Scientist: What surface does the binder cover? The target is a thioesterase superfamily protein from Thermoproteaceae, possibly one domain of it, and the binder is a helical minibinder of 79 residues.

Target: MGVIYFARYFVYADEAITSFMKERDIDIVKLEKEGIYFAVASAHCDYEKPIKYSDNCLVKVQVSRIGNTSVTFNFEIMANNEVVANGYIVYVLIDKEGKKKQLPGEIRKSLVKS

Starting binder: SIVEKLKKRAKKLAEIIKKAGPDKLDPRQGIRFIVTIDNLFEYDPELAKKYFKSVKGILQKNSDKMLKKFAKEIDEILN

The predicted pose of the binder on its target:
């Protein structure tokens, strides 16, 4: 079930990236109320081991690229002190009509903050 | 319990999907629902099928390619 495993790792990574952004004052929920959406443009995952819903997982997140309208995050998922998956997700900013929006300068600045 | 957490999450996500409809549904919420159904299927196959059927049409009509792909694959697993 390769695709269903990918969906599981995607959800873990997406949730971790949401938290990463919130820690940097990028609140996705607030932005959506303002008509600014982070849409997934592409995602890739290499997975080594299956995980169960009950497993405790740690997700490491890193900003790998910041484009004009997009941001790419690398992720690594660990379970039981072992890497079980790694990959990346590309998000694009869009409006309600699905048109690409340039990353606001404040968001760009927050993403490069260490 | 694991089963009760999965049931609660599945019910909540199904309500979000129904309220949004196919055109306004955030694909990320649809994918979260599919993963929840996949997990629930291990414990309560009939309930997983029931929840998925209740929103299957909405998931399949959404324009997001990832959501449509995962919706097709979970449908195959459930049947």
């Amino acid at each position: 079930m390769g695709v269903i495993y990918f969906a599981r790792y995607f959800v873990y990574a997406d949730e971790a990236i949401t938290s990463f952004m919130k820690e940097r004052d990028i609140d996705i929920v607030k932005l959506e109320k303002e008509g600014i959406y982070f849409a997934v443009a592409s995602a890739h995952c290499d997975y080594e081991k299956p995980i169960k819903y009950s497993d405790n997982c740690l997700v490491k997140v890193q900003v790998s690229r910041i484009g004009n309208t997009s941001v790419t995050f690398n992720f690594e998922i660990m379970a039981n002190n072992e890497v079980v998956a790694n990959g990346y997700i590309v998000y694009v900013l869009i409006d309600k009509e699905g048109k690409k929006k340039q990353l606001p300068g404040e968001i760009r600045k927050s993403l490069v903050k260490s | 319990s694991i089963v009760e957490k999965l049931k609660k999450r599945a019910k909540k996500l199904a309500e979000i999907i129904k309220k949004a409809g196919p055109d306004k549904l955030d694909p990320r919420q649809g994918i979260r629902f599919i993963v929840t159904i996949d997990n629930l299927f291990e414990y309560d196959p009939e309930l997983a099928k029931k929840y998925f059927k209740s929103v299957k049409g909405i998931l399949q009509k959404n324009s997001d390619k990832m959501l449509k792909k995962f919706a097709k694959e979970i449908d195959e697993i459930l049947n």

Colleague: Mainly a helical stretch of the target, with nonpolar V3, I4, F6, A7, F10 and V11 beside charged R8, D14 and E15, plus Y53 in a loop. The binder's second and fourth helices cover the stretch, and its first reaches the tyrosine. All structures and binding changes here are computed, not measured.

Scientist: The first variant has R28K and I31T. In the binder's second helix, R28 forms a salt bridge with target D14 and a hydrogen bond with T18, while I31 rests on target F10. Do these edits strengthen binding?

Colleague: No, predicted binding gets weaker, and no reliable pose emerges. Lysine offers fewer hydrogen bonds than arginine, and threonine is smaller and more polar than isoleucine, so either could be responsible. The parent sequence, our best so far, stays.

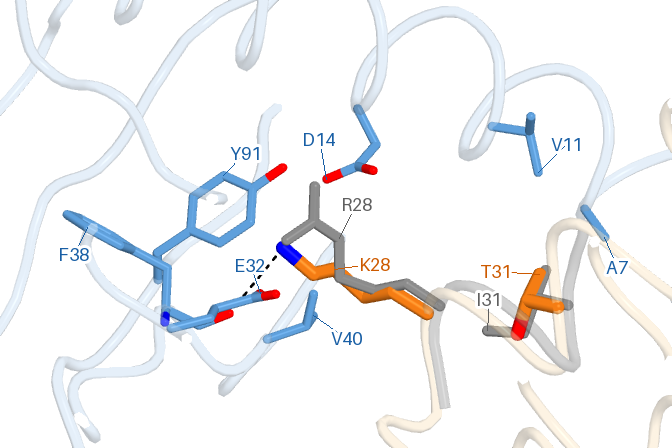
R28K and I31T near target V11, D14 and F38, with old side chains gray, new ones orange and target residues blue. Throughout, dashed lines are the polar contacts of just the one model drawn; the description keeps to bonds found in a majority of the models.

Scientist: Take R32E with F70D. Binder R32 touches target V11 and pairs with D14 and E15; F70, in the fourth helix, covers target V3, F6 and A7. Could this weaken the interaction?

Colleague: Yes, it likely weakens it greatly, leaving no dependable pose. Plausibly, one new acid repels the target's acids while the other puts charge against a nonpolar patch.

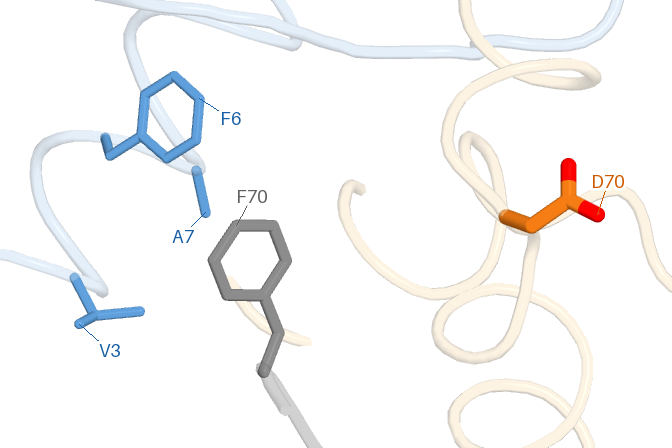
F70D near target V3, F6 and A7, with the variant laid onto the earlier pose.

Scientist: Binder N39 hydrogen-bonds to target R8 and touches Y53, and binder E73 touches target V3. Would N39E with E73D be a gain or a loss?

Colleague: Neither, by prediction, so the parent sequence stays. E39 hydrogen-bonds to target Y12 instead and keeps Y53, D73 keeps V3, and binder R28 adds a hydrogen bond to the backbone of target F38. The exchanges seem to balance.

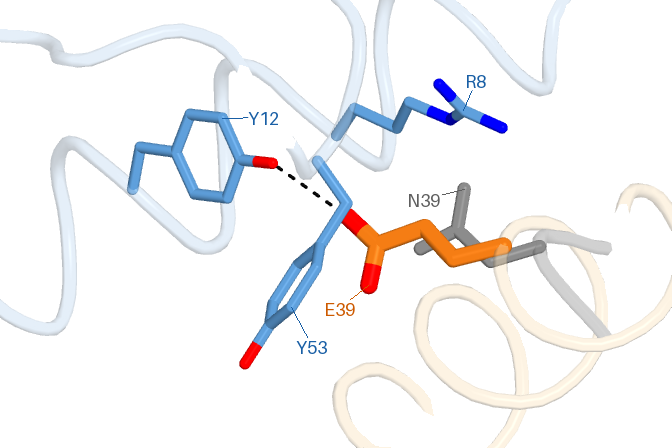
N39E beside target R8, Y12 and Y53.

Scientist: Binder L6, in the first helix, leans on target Y53, and binder E42 grazes target R8. Predict which way L6S with E42Q shifts affinity.

Colleague: Downward; affinity likely drops, and the pose is uncertain. Serine gives up nonpolar surface and glutamine removes a charge near the arginine; either may matter.

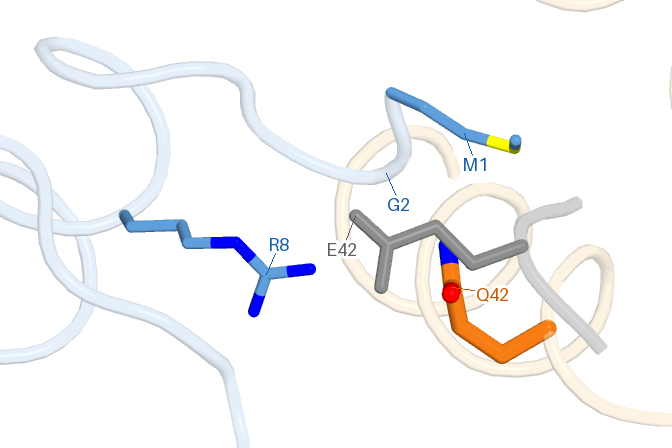
E42Q near target M1, G2 and R8.

Scientist: Now L6Y with R28K, changing the binder's leucine at target Y53 and its arginine at target D14 and T18. Does this variant bind more tightly or more loosely than the parent sequence?

Colleague: More loosely, the model predicts, with no settled pose. R28K has now appeared in two losses, which casts suspicion on it, but the bulkier tyrosine could also fit poorly.

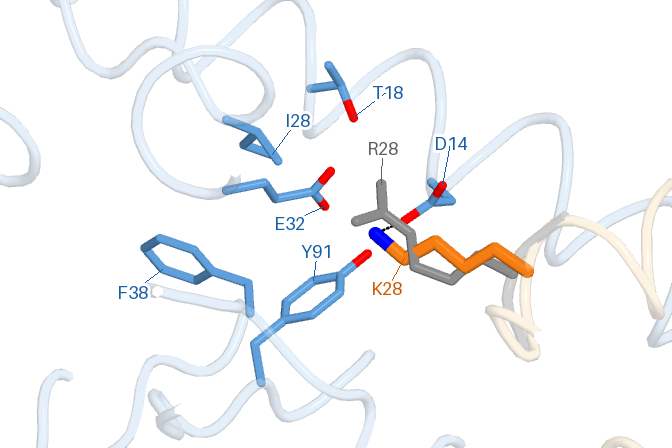
R28K near target D14, T18 and F38.

Scientist: Binder D38 touches target I4 and pairs with R8, while F70 covers target V3, F6 and A7. Is it correct that D38N with F70L outperforms the parent sequence?

Colleague: No, predicted performance is on par, and neither edit is kept. N38 retains target I4 but loses the salt bridge; L70 meets target V3, I4 and A7. Nearby contacts reshuffle, with binder M66 trading target F10 for V3. Apparently another nonpolar residue can stand in for the ring.

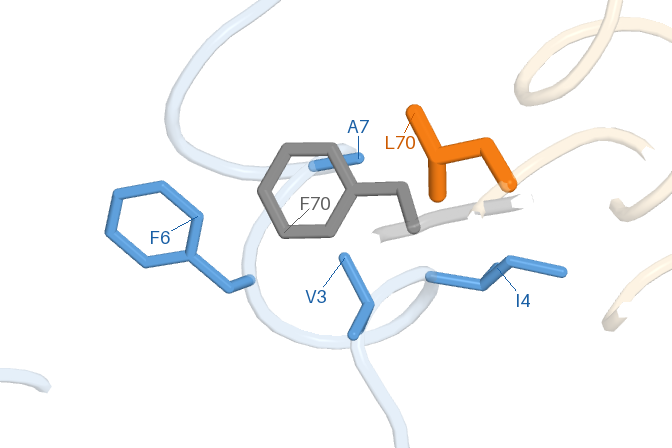
F70L against target V3, I4, F6 and A7.

Scientist: Does E73Q alone, at the fourth-helix glutamate touching target V3, strengthen binding?

Colleague: No, computed binding stays about the same, so it is not adopted. Q73 touches target V3 and I4, and the charge seems dispensable here.

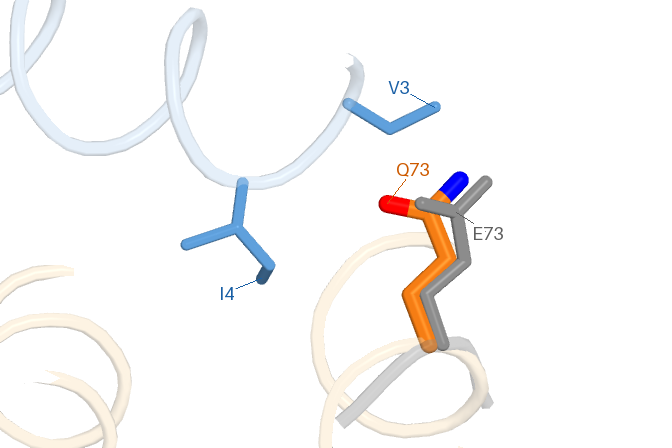
E73Q beside target V3 and I4.

Scientist: Could N39W weaken the interaction? It replaces the asparagine that hydrogen-bonds to target R8 and touches Y53.

Colleague: Unlikely; it should strengthen it, and this becomes the parent sequence. W39 spreads across target R8, I51, K52 and Y53, and its broad ring probably buries enough surface to outweigh the lost hydrogen bond. Binder E73 also gains a hydrogen bond to the backbone of target I4, while binder D38 lets go of that residue.

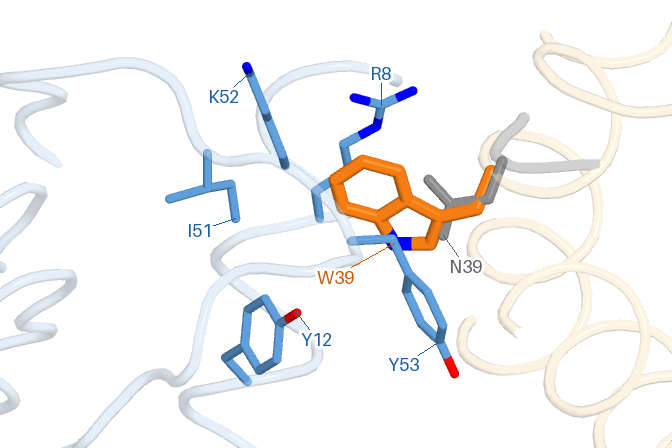
N39W among target R8, Y12, I51, K52 and Y53.

Scientist: Binder V35, midway along the second helix, sits against target A7, R8 and V11. Would V35M be a gain or a loss?

Colleague: A large predicted loss, with no trustworthy pose. With these neighbours and in this orientation, there may be too little room for a longer side chain.

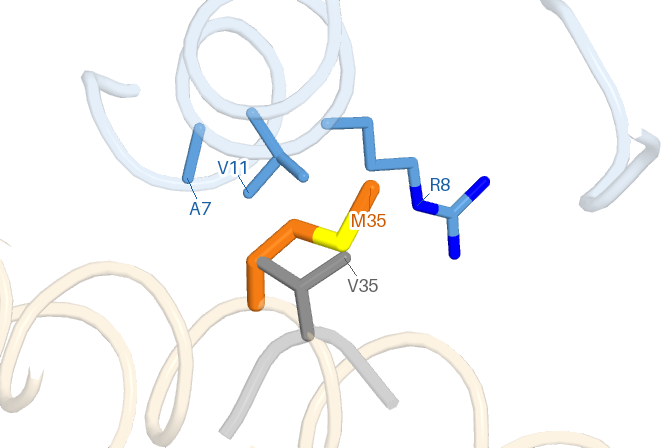
V35M near target A7, R8 and V11.

Scientist: Next come L6I, R32V and E73D. L6 touches target Y53, R32 meets target V11, D14 and E15, and E73 now lies along target G2, V3 and I4, with backbone hydrogen bonds. Which way does affinity move?

Colleague: Downward; it likely drops. Binder I6 keeps target Y53, but V32 retains only V11 and D73 only V3. The vanished salt bridges and hydrogen bonds are plausible causes, though their shares are unknown.

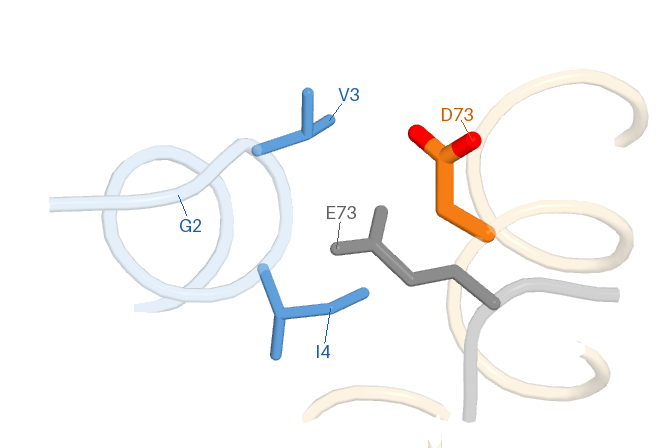
E73D beside target G2, V3 and I4.

Scientist: W39E and E73K replace the ring on target R8, I51, K52 and Y53 and the glutamate bonded to the backbone of target V3 and I4. Tighter or looser?

Colleague: Looser, as modelled. E39 touches target Y53 and hydrogen-bonds to Y12, while K73 touches target V3 and I4 without hydrogen bonds. This probably undoes what the tryptophan brought.

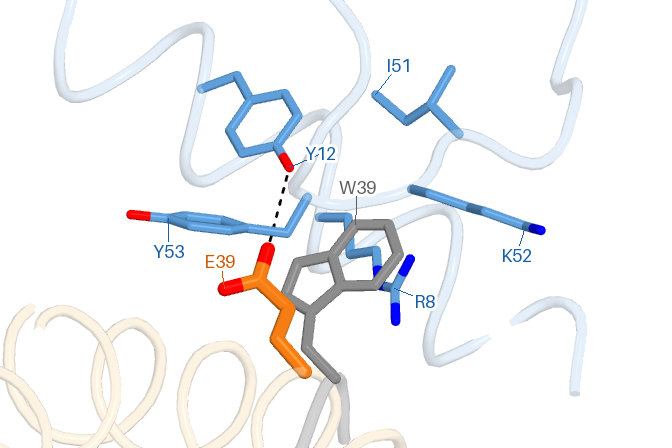
W39E among target R8, Y12, I51, K52 and Y53.

Scientist: Consider L6I, W39M and F70M. L6 and W39 both touch target Y53, and F70 covers target V3, I4, F6 and A7. Is it fair to say this variant outperforms the parent sequence?

Colleague: No, it is predicted to underperform badly, and its pose is unresolved. Flexible methionines may poorly replace two rigid rings at once, but no edit can be singled out.

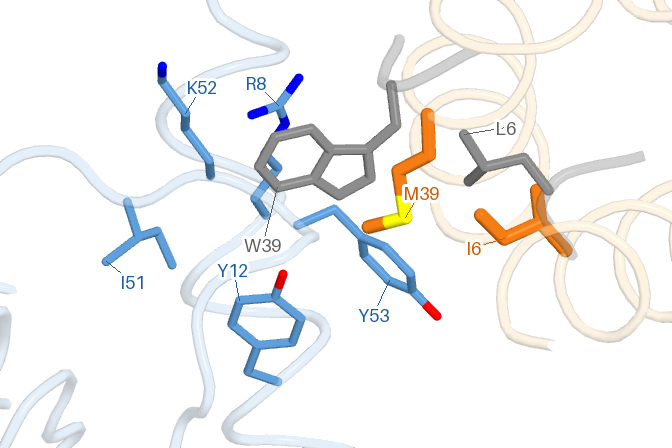
W39M and L6I near target R8, Y12, I51, K52 and Y53.

Scientist: In the fourth helix, E73 bonds to the backbone of target V3 and I4, and I77 touches target I4. Does E73Q with I77L strengthen binding?

Colleague: Yes, predicted binding strengthens, and both edits join the parent sequence. Q73 keeps its contact with target V3 and its hydrogen bond to I4, while L77 has no lasting target contact. The contacts don't explain the gain.

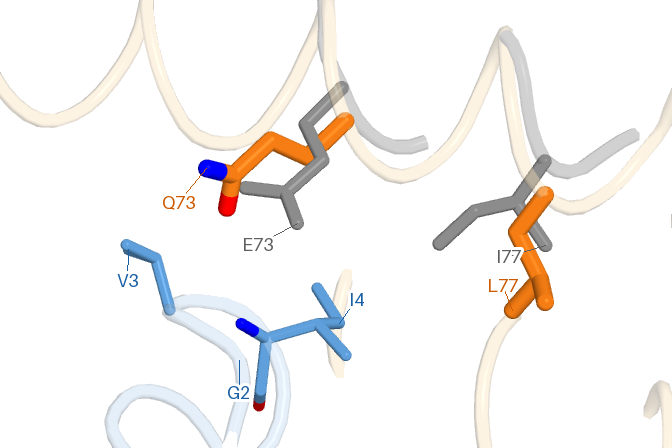
E73Q and I77L near target G2, V3 and I4.

Scientist: Could R28P, E42K and I74L weaken the interaction? R28 engages target D14, T18 and V40, E42 now pairs with target R8, and I74 brushes target I4.

Colleague: Yes, they likely weaken it severely, with no credible pose. Proline removes the arginine's polar bonds and may distort the helix, while lysine would face a like charge at target R8.

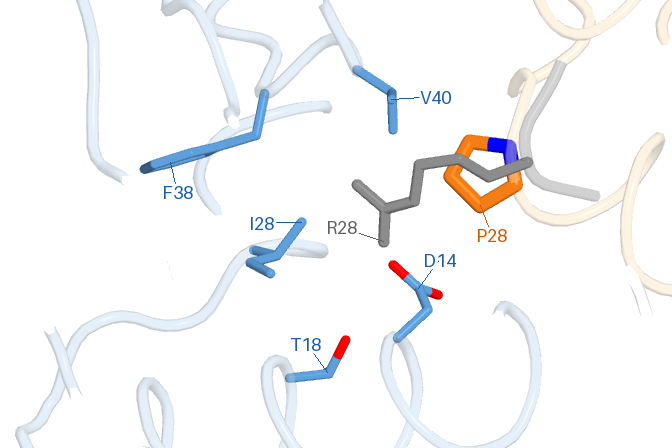
R28P near target D14, T18, F38 and V40.

Scientist: Would L6V with V35I be a gain or a loss? L6 touches target Y53, and V35 meets target A7, R8 and V11.

Colleague: A large computed loss, with no convincing pose. Isoleucine may crowd the contact in this orientation, and both new residues are beta-branched, which helices tend to disfavor.

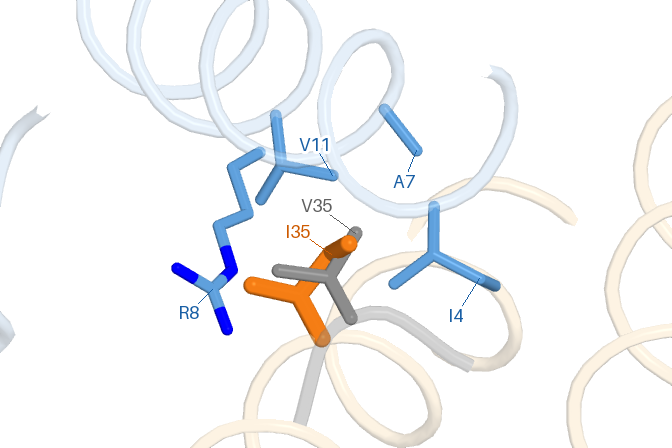
V35I near target I4, A7, R8 and V11.

Scientist: Take R9K, V35M and D38A. Binder R9 now pairs with target E15, V35 meets target A7, R8 and V11, and D38 touches target I4 and pairs with R8. Predict the direction for affinity.

Colleague: Upward; it likely rises sharply, and all three edits are kept. The binder shifts position. K9 still pairs with target E15, M35 lies across target V3, F6, A7 and F10, and A38 only skims target V3, I4 and A7. Binder K24 and D26 reach target Y37, and binder P27 reaches I94, while binder L6 leaves target Y53. Since V35M alone failed on an earlier parent sequence, the smaller alanine may permit a pose that accommodates methionine, though no variant isolates that.

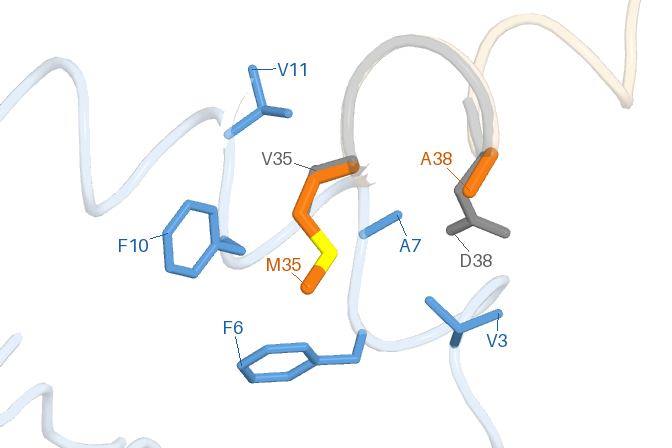
V35M and D38A near target V3, F6, A7, F10 and V11, with the old binder laid onto the new pose.

Scientist: Which design is best overall?

Colleague: That one, carrying R9K, V35M, D38A, N39W, E73Q and I77L. It is predicted to bind far better than the start, with a confidently modelled interface.

Final binder: SIVEKLKKKAKKLAEIIKKAGPDKLDPRQGIRFIMTIAWLFEYDPELAKKYFKSVKGILQKNSDKMLKKFAKQIDELLN

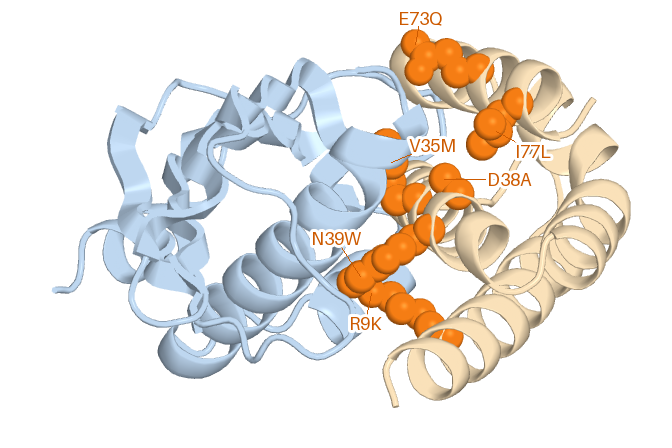
The final complex, with the target pale blue, the binder pale orange and side chains that differ from the start as orange spheres.

Scientist: So what does this target want from a binder?

Colleague: The predictions favor a nonpolar center flanked by complementary charges. Binder I31 and M35 cover the area around target F10, with methionine favored only alongside A38 and K9, in the shifted pose. Binder position 39 suits a large aromatic, which ends up against target R8, V11 and Y12. Binder R28 and R32 meet target D14 and T18, binder K9 meets target E15, and binder E42 meets target R8. The loop leading into the second helix extends onto target Y37, while binder Q73 and L77 finish against target V3 and I4.

The predictions lean against replacing those arginines, putting an acid at binder position 70, removing the tryptophan, or enlarging position 35 on its own. Most of those warnings come from combined edits, so they are less certain for any single residue.